A binder at this site on the acetolactate synthase small subunit from Bacteroidota faced two kinds of chemistry: a strand edge with backbone groups available for hydrogen bonding, and hydrophobic side chains on the neighbouring helix and loop. Every structure and binding verdict here came from computation rather than experiment.

Target sequence: MKRYTIFVITENFIGILNRITIIFTRRGINIDALTASESRLEGIHRITIEVTASEDTVIQLVNQIEKIIDVIKAFYHEDESVVYQEIALYKIPVSRLDGGLEKIIRQHNAKIIAAEPDFVVLELTGHKEQTQELLEILKGYGLLEFARSGRVAVAKRMLTIDSFVK

Starting minibinder, 68 residues: GKTYTFTREDGESVVRDDKGKELARMKSDSLQDSLMAAPKLEEALKKNPDATYELTKNKDGTITVKPI

Predicted starting complex, target first:
Amino acid sequence: MKRYTIFVITENFIGILNRITIIFTRRGINIDALTASESRLEGIHRITIEVTASEDTVIQLVNQIEKIIDVIKAFYHEDESVVYQEIALYKIPVSRLDGGLEKIIRQHNAKIIAAEPDFVVLELTGHKEQTQELLEILKGYGLLEFARSGRVAVAKRMLTIDSFVK
Amino acid sequence: GKTYTFTREDGESVVRDDKGKELARMKSDSLQDSLMAAPKLEEALKKNPDATYELTKNKDGTITVKPI
Repeated sequence: MKRYTIFVITENFIGILNRITIIFTRRGINIDALTASESRLEGIHRITIEVTASEDTVIQLVNQIEKIIDVIKAFYHEDESVVYQEIALYKIPVSRLDGGLEKIIRQHNAKIIAAEPDFVVLELTGHKEQTQELLEILKGYGLLEFARSGRVAVAKRMLTIDSFVK
Repeated sequence: GKTYTFTREDGESVVRDDKGKELARMKSDSLQDSLMAAPKLEEALKKNPDATYELTKNKDGTITVKPI
């Protein structure tokens, strides 16, 4: 069992989410995370799916997804084969911005990206494990608000998503 | 462009846009229920883009989308 990222390039992402969900549900496979966004090409969308499964299962999932009529291409990579990040933002009261918290910010490679009279906003770009670790710490510091972007990923190989669009 | 991220946060399924704004949440152990609601959620957001929605799974398996 490993974590894989499935990439789906499609013309109709809202319409295919139901079909993808059915494929995963029939196999009893949980989706760990899904991000759907527009690509640079109008009418072409990218879906990124995080899943933990055997490679055989991932191959079967990808094959089934490619059979969906609006899907242009589907493929997968292990985590080692993608470059990925997420962005997390944490709103913290200024009253809690002391030497102990400043040390935590530095140790986690976070940064202050906004400062208002009564709160600051911290930013951390990294993997979900890293942003989640900081989240749990900051809950102890009066966390006011939290936001997370989800995974943004590109393949390590010299391929472009545009090369799959005919 | 439009981005929807479906993740699990604190035992709930949460849907966020590209700026991290919460669009919807559902008390569910699985993202699949919130994904099934995506068409209804998109319709609701087109009519009221500033609202945040609660997703509820009904006994018949359908998903209700209501503003919070």

In the starting model, the binder's first strand paired with that edge, Y4 bonding to target A36 and F6 to target L34. The binder's helix lay alongside, presenting L31, Q32, L35, M36, P39 and E42. Below, residues belong to the binder unless marked as the target's.

## Candidate 1: L31V+L35V

As a variant of the starting design, L31V+L35V was predicted to be a far stronger binder. L31 had touched target I31, D32 and A33, whereas V31 touched only target I31. V35 kept leucine's contacts with target L17 and L34 and added target T21. Q32 also gained a hydrogen bond to the backbone of target I31, and A38 reached target I14. Shorter side chains may have let the helix settle closer. Both replacements were carried forward as the running best.

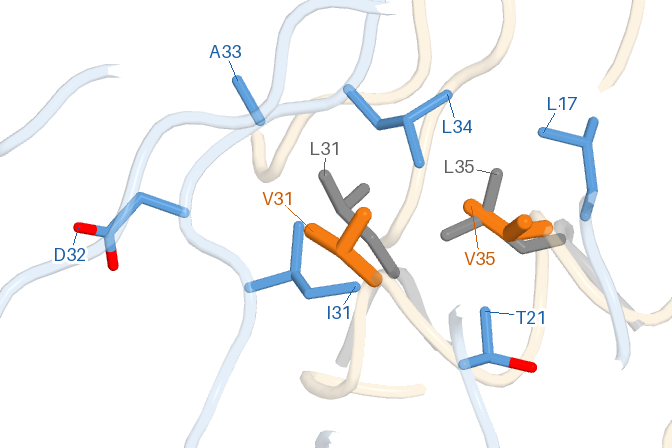
L31V+L35V beside target L17, T21, I31 and L34, with old side chains gray, new ones orange and target residues blue. Throughout, dashed lines are the polar contacts of just the one model drawn; the text counts only contacts that most of the models share.

## Candidate 2: T3L+T7E

T3L+T7E was flagged as probably far looser than the running best. On the first strand, position 3 traded target S37 for target T35. T7 had only grazed the surface, while E7 rested on target A33 and formed a salt bridge with target K128. However, F6 lost target L17 and A38 lost target I14, suggesting that the new contacts could not repay the lost hydrophobic packing.

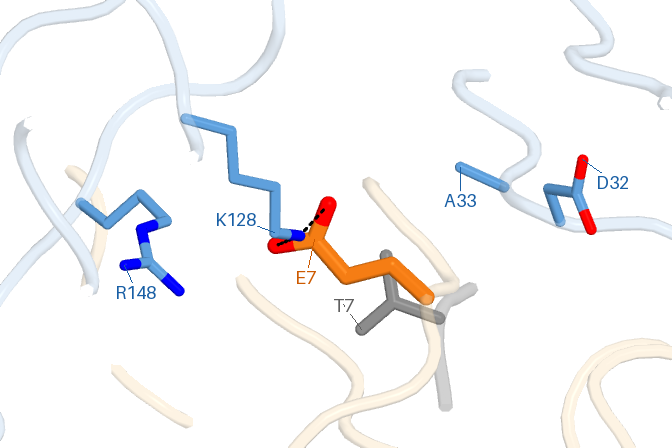
T7E with target D32, A33, K128 and R148.

## Candidate 3: T3N

With T3N, predicted binding was severely compromised. Asparagine stayed against target S37 and added a hydrogen bond to the backbone of target E38. Yet K2 lost its backbone pairing with that residue, T5 its bond to target T35, and F6 its contact with target L17. The local gain apparently unsettled the strand.

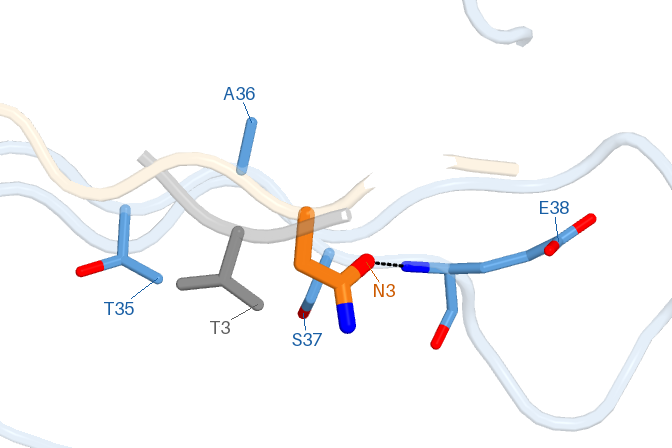
T3N along target T35, A36, S37 and E38.

## Candidate 4: Q32N

The Q32N variant was modelled as a far weaker binder than the running best. Glutamine had lain against target T21 and I31 while hydrogen bonding to the backbone of target I29 and I31. With asparagine, no reliable binding arrangement emerged. Being one methylene shorter, it probably could not deliver its amide to those groups.

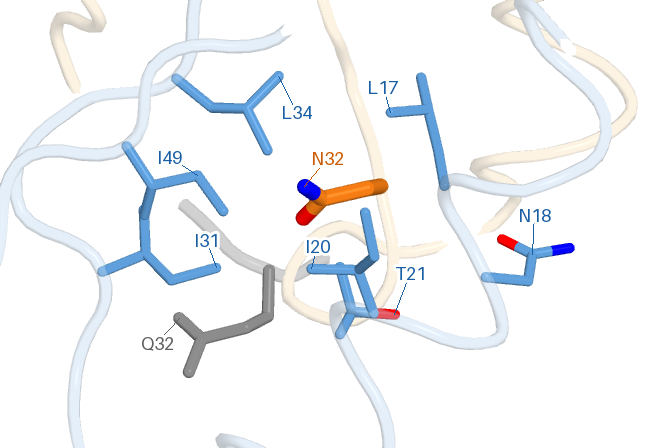
Q32N laid onto the earlier pose, near target T21, I31 and L34.

## Candidate 5: P39A

P39A registered as probably much looser. The proline ring had rested on target I14, and the alanine variant could not be placed with confidence. Lost ring contact or an altered helix shape could have been responsible.

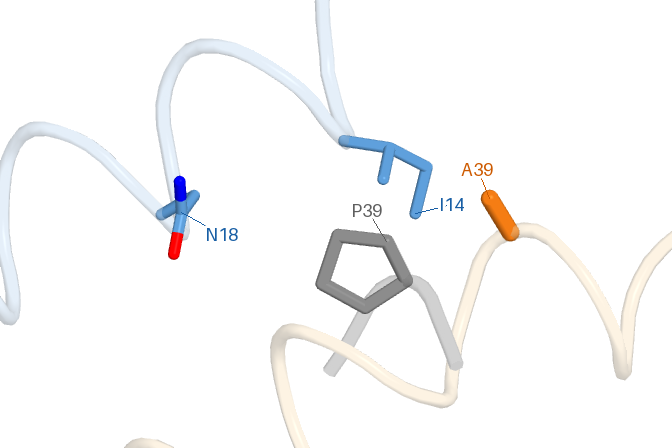
P39A beside target I14 and N18.

## Candidate 6: M36S

Making M36S improved predicted binding, and it joined the running best. By this stage M36 only brushed target N18 and T21, and serine just brushed target N18. The contacts did not explain the gain, though a long, flexible side chain may have been a burden where it buried so little.

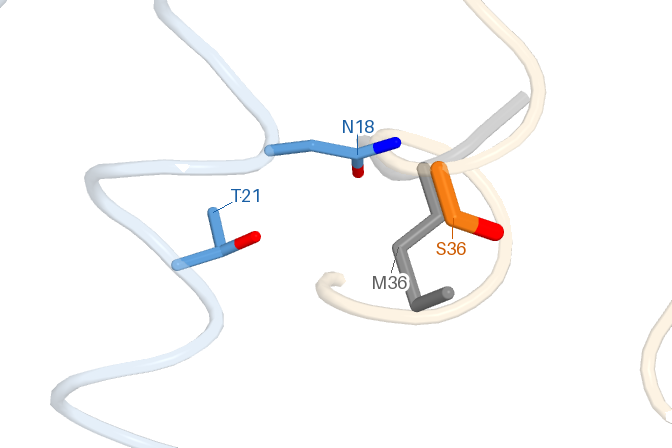
M36S beside target N18 and T21.

## Candidate 7: Q32N

As a variant of the running best, now carrying S36, Q32N was predicted to bind far more weakly. The binder shifted, N32 held no consistent contact in place of glutamine's packing and hydrogen bonds, and R8 lost its bond to the backbone of target I31. Glutamine's reach therefore seemed to matter in both backgrounds.

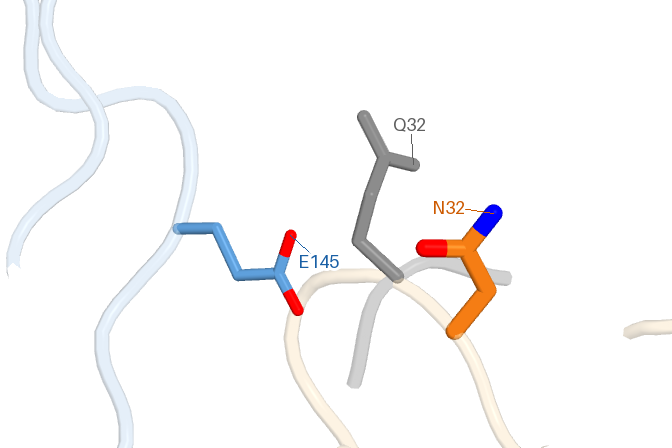
Q32N with target E145, the old binder laid onto the new pose.

## Candidate 8: Y4T

Y4T came out as probably far looser. Threonine preserved the backbone bond to target A36 but gave up the ring's packing against target F13 and I14. K2 also lost target F13, and F6 lost target L17. Threonine generally suits strands, but this position appeared to need a broad side chain over the hydrophobic loop.

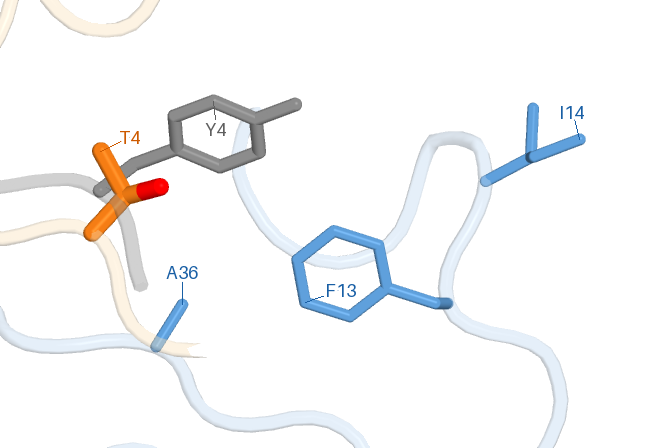
Y4T with target F13, I14 and A36.

## Candidate 9: K2R+P39A

With K2R+P39A, binding was expected to suffer badly. K2 had leaned on target F13 and bonded through its backbone to target E38, whereas arginine scarcely met either. A39 retained little of proline's contact with target I14. Since P39A had already fared poorly alone, arginine's share remained uncertain.

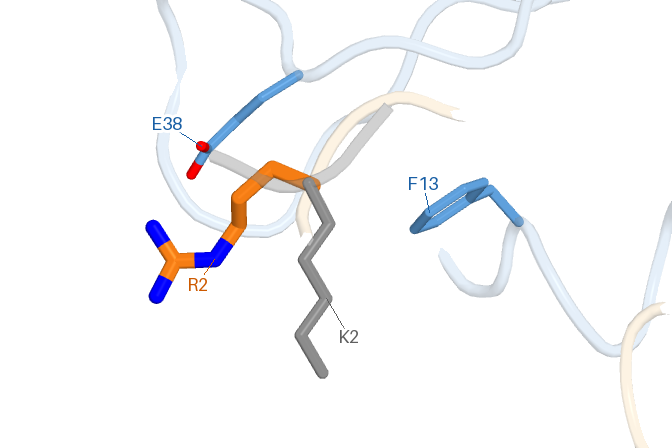
K2R beside target F13 and E38.

## Candidate 10: R8Y

The R8Y variant was a much weaker binder in the prediction. Arginine had donated a hydrogen bond to the backbone of target I31, while tyrosine merely skimmed target D32. A rigid ring presumably could not put a donor where the flexible arginine had.

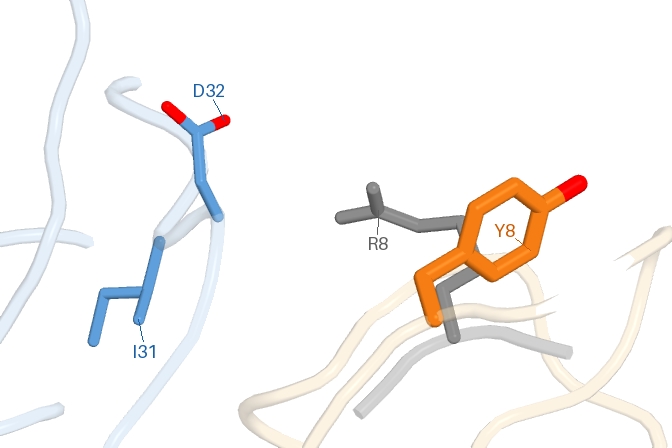
R8Y beside target I31 and D32.

## Candidate 11: F6S+E42G

F6S+E42G was flagged as probably much looser, and no dependable complex emerged. F6 had covered target L17 and L34, and E42 had touched target I14. Both replacements removed packing surface, and glycine also tends to destabilize helices, but their effects could not be separated here.

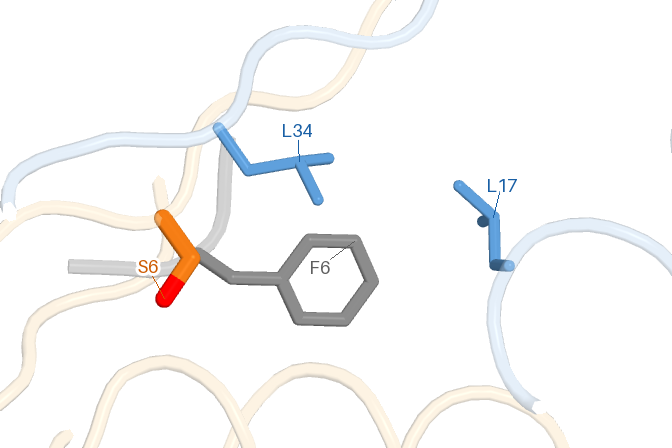
F6S beside target L17 and L34.

## Candidate 12: A38L+P39R

Introducing A38L+P39R severely compromised modelled binding. Both original residues had sat against target I14, and the variant found no convincing placement. Two larger side chains, one charged, may have overcrowded this close approach of the helix.

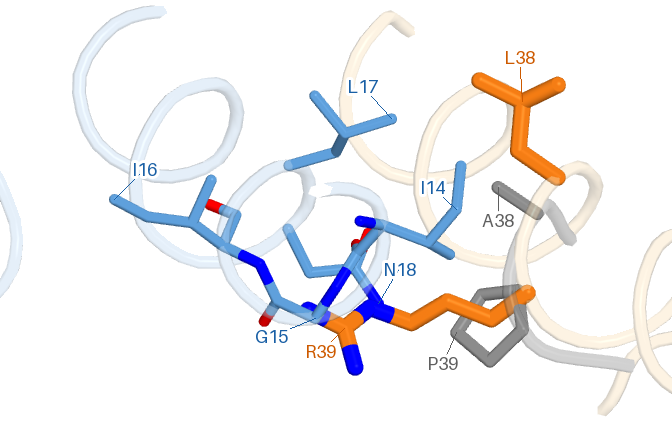
A38L+P39R laid onto the earlier pose, near target I14, L17 and N18.

## Candidate 13: E42D

As a variant of the running best, E42D was predicted to be a stronger binder, and it was kept. Aspartate touched target I14 as glutamate had, and the distant K2 gained packing against target E38. With charge unchanged, the shorter side chain may have fitted better, although the local contacts offered no clear reason.

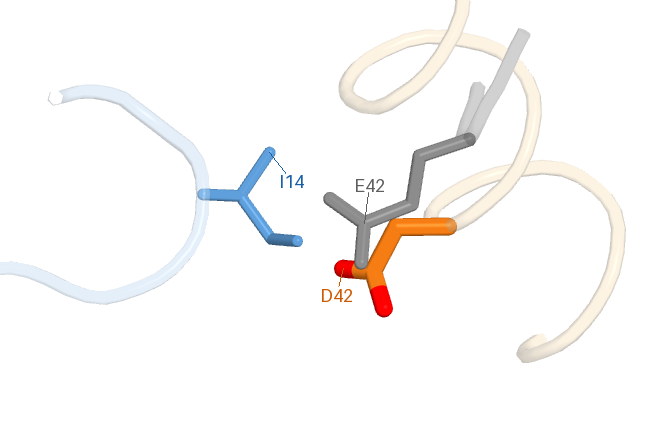
E42D beside target I14.

## Candidate 14: D42A

D42A was rated as probably far looser than the new running best. Aspartate had contacted target I14, while alanine left the binder without a trustworthy placement. Shortening alone thus seemed a poor rule here, and the carboxylate's size or polarity may have mattered.

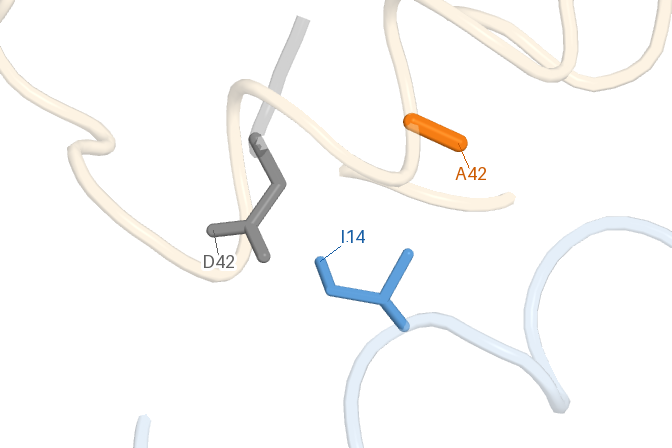
D42A laid onto the earlier pose, beside target I14.

## Candidate 15: P39V

With P39V, expected binding was badly compromised. Proline's contact with target I14 gave way to an uncertain arrangement. Valine offered similar nonpolar bulk, so its failure alongside alanine's pointed to proline's ring shape or backbone constraint.

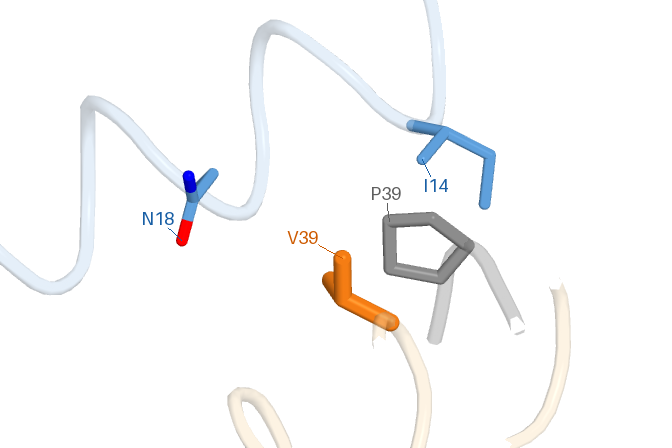
P39V beside target I14 and N18.

## Candidate 16: V31L

The V31L reversion was computed to be a weaker binder. Leucine regained target D32 and A33 in addition to target I31, but F6 lost target L17 and R8 lost its bond to target I31. This isolated a benefit of valine at position 31, perhaps because it left room for the strand to seat.

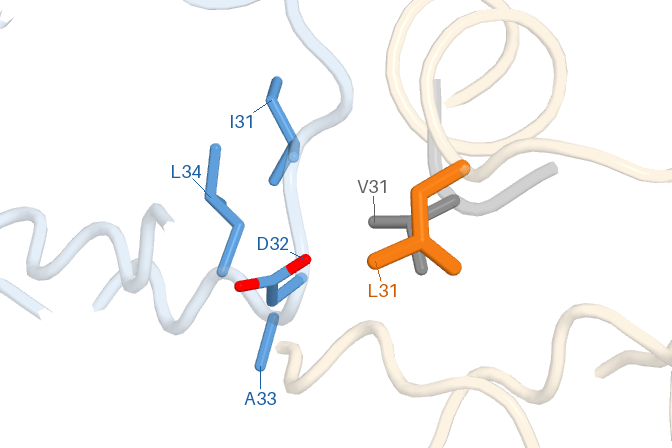
V31L with target I31, D32, A33 and L34.

## Candidate 17: F6S+E9K

F6S+E9K came out as probably far looser. S6 kept the backbone bond to target L34 but lost the ring's packing on target L17 and L34. E9 had hardly engaged target F146 and R148, and lysine put a positive charge near that arginine. Lost burial and repulsion could both have contributed.

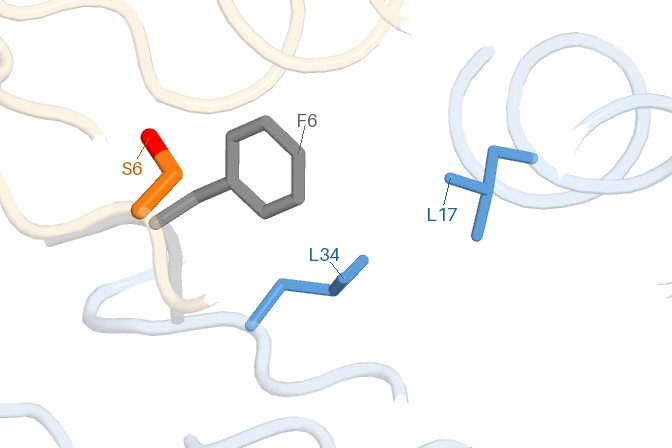
F6S with target L17 and L34.

## What the predictions favored

The overall best design carried L31V+L35V+M36S+E42D and was predicted to bind far better than the start, with a confidently modelled interface.

Final sequence: GKTYTFTREDGESVVRDDKGKELARMKSDSVQDSVSAAPKLDEALKKNPDATYELTKNKDGTITVKPI

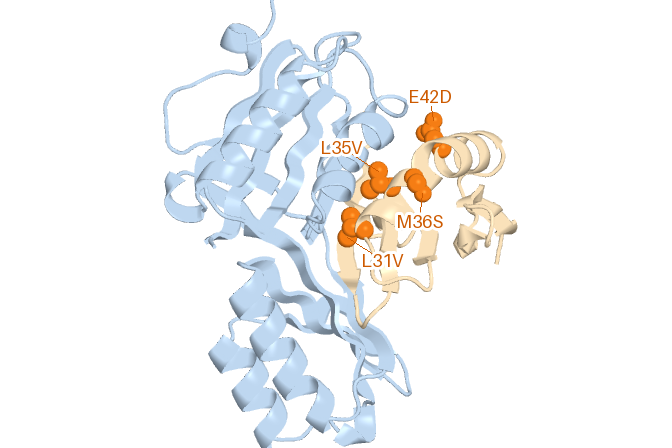
The final complex, with the target pale blue, the binder pale orange and side chains that differ from the start as orange spheres.

Along the strand, the predictions favored backbone pairing through K2, Y4 and F6, with threonine retained at position 3. Aromatic rings suited position 4, over target F13 and I14, and probably position 6, over target L17 and L34. Long polar side chains, R8 and Q32, reached the backbone around target I31.

On the helix, they favored compact residues: valines at 31 and 35, serine at 36, and A38, P39 and D42 around target I14, although positions 35 and 38 were never varied alone. They disfavored shortening Q32, removing the aromatic rings or the proline, reducing D42 to alanine, and adding bulk near target I14. Extra salt bridges or hydrogen bonds did not rescue predicted binding when the strand's hydrophobic packing was lost.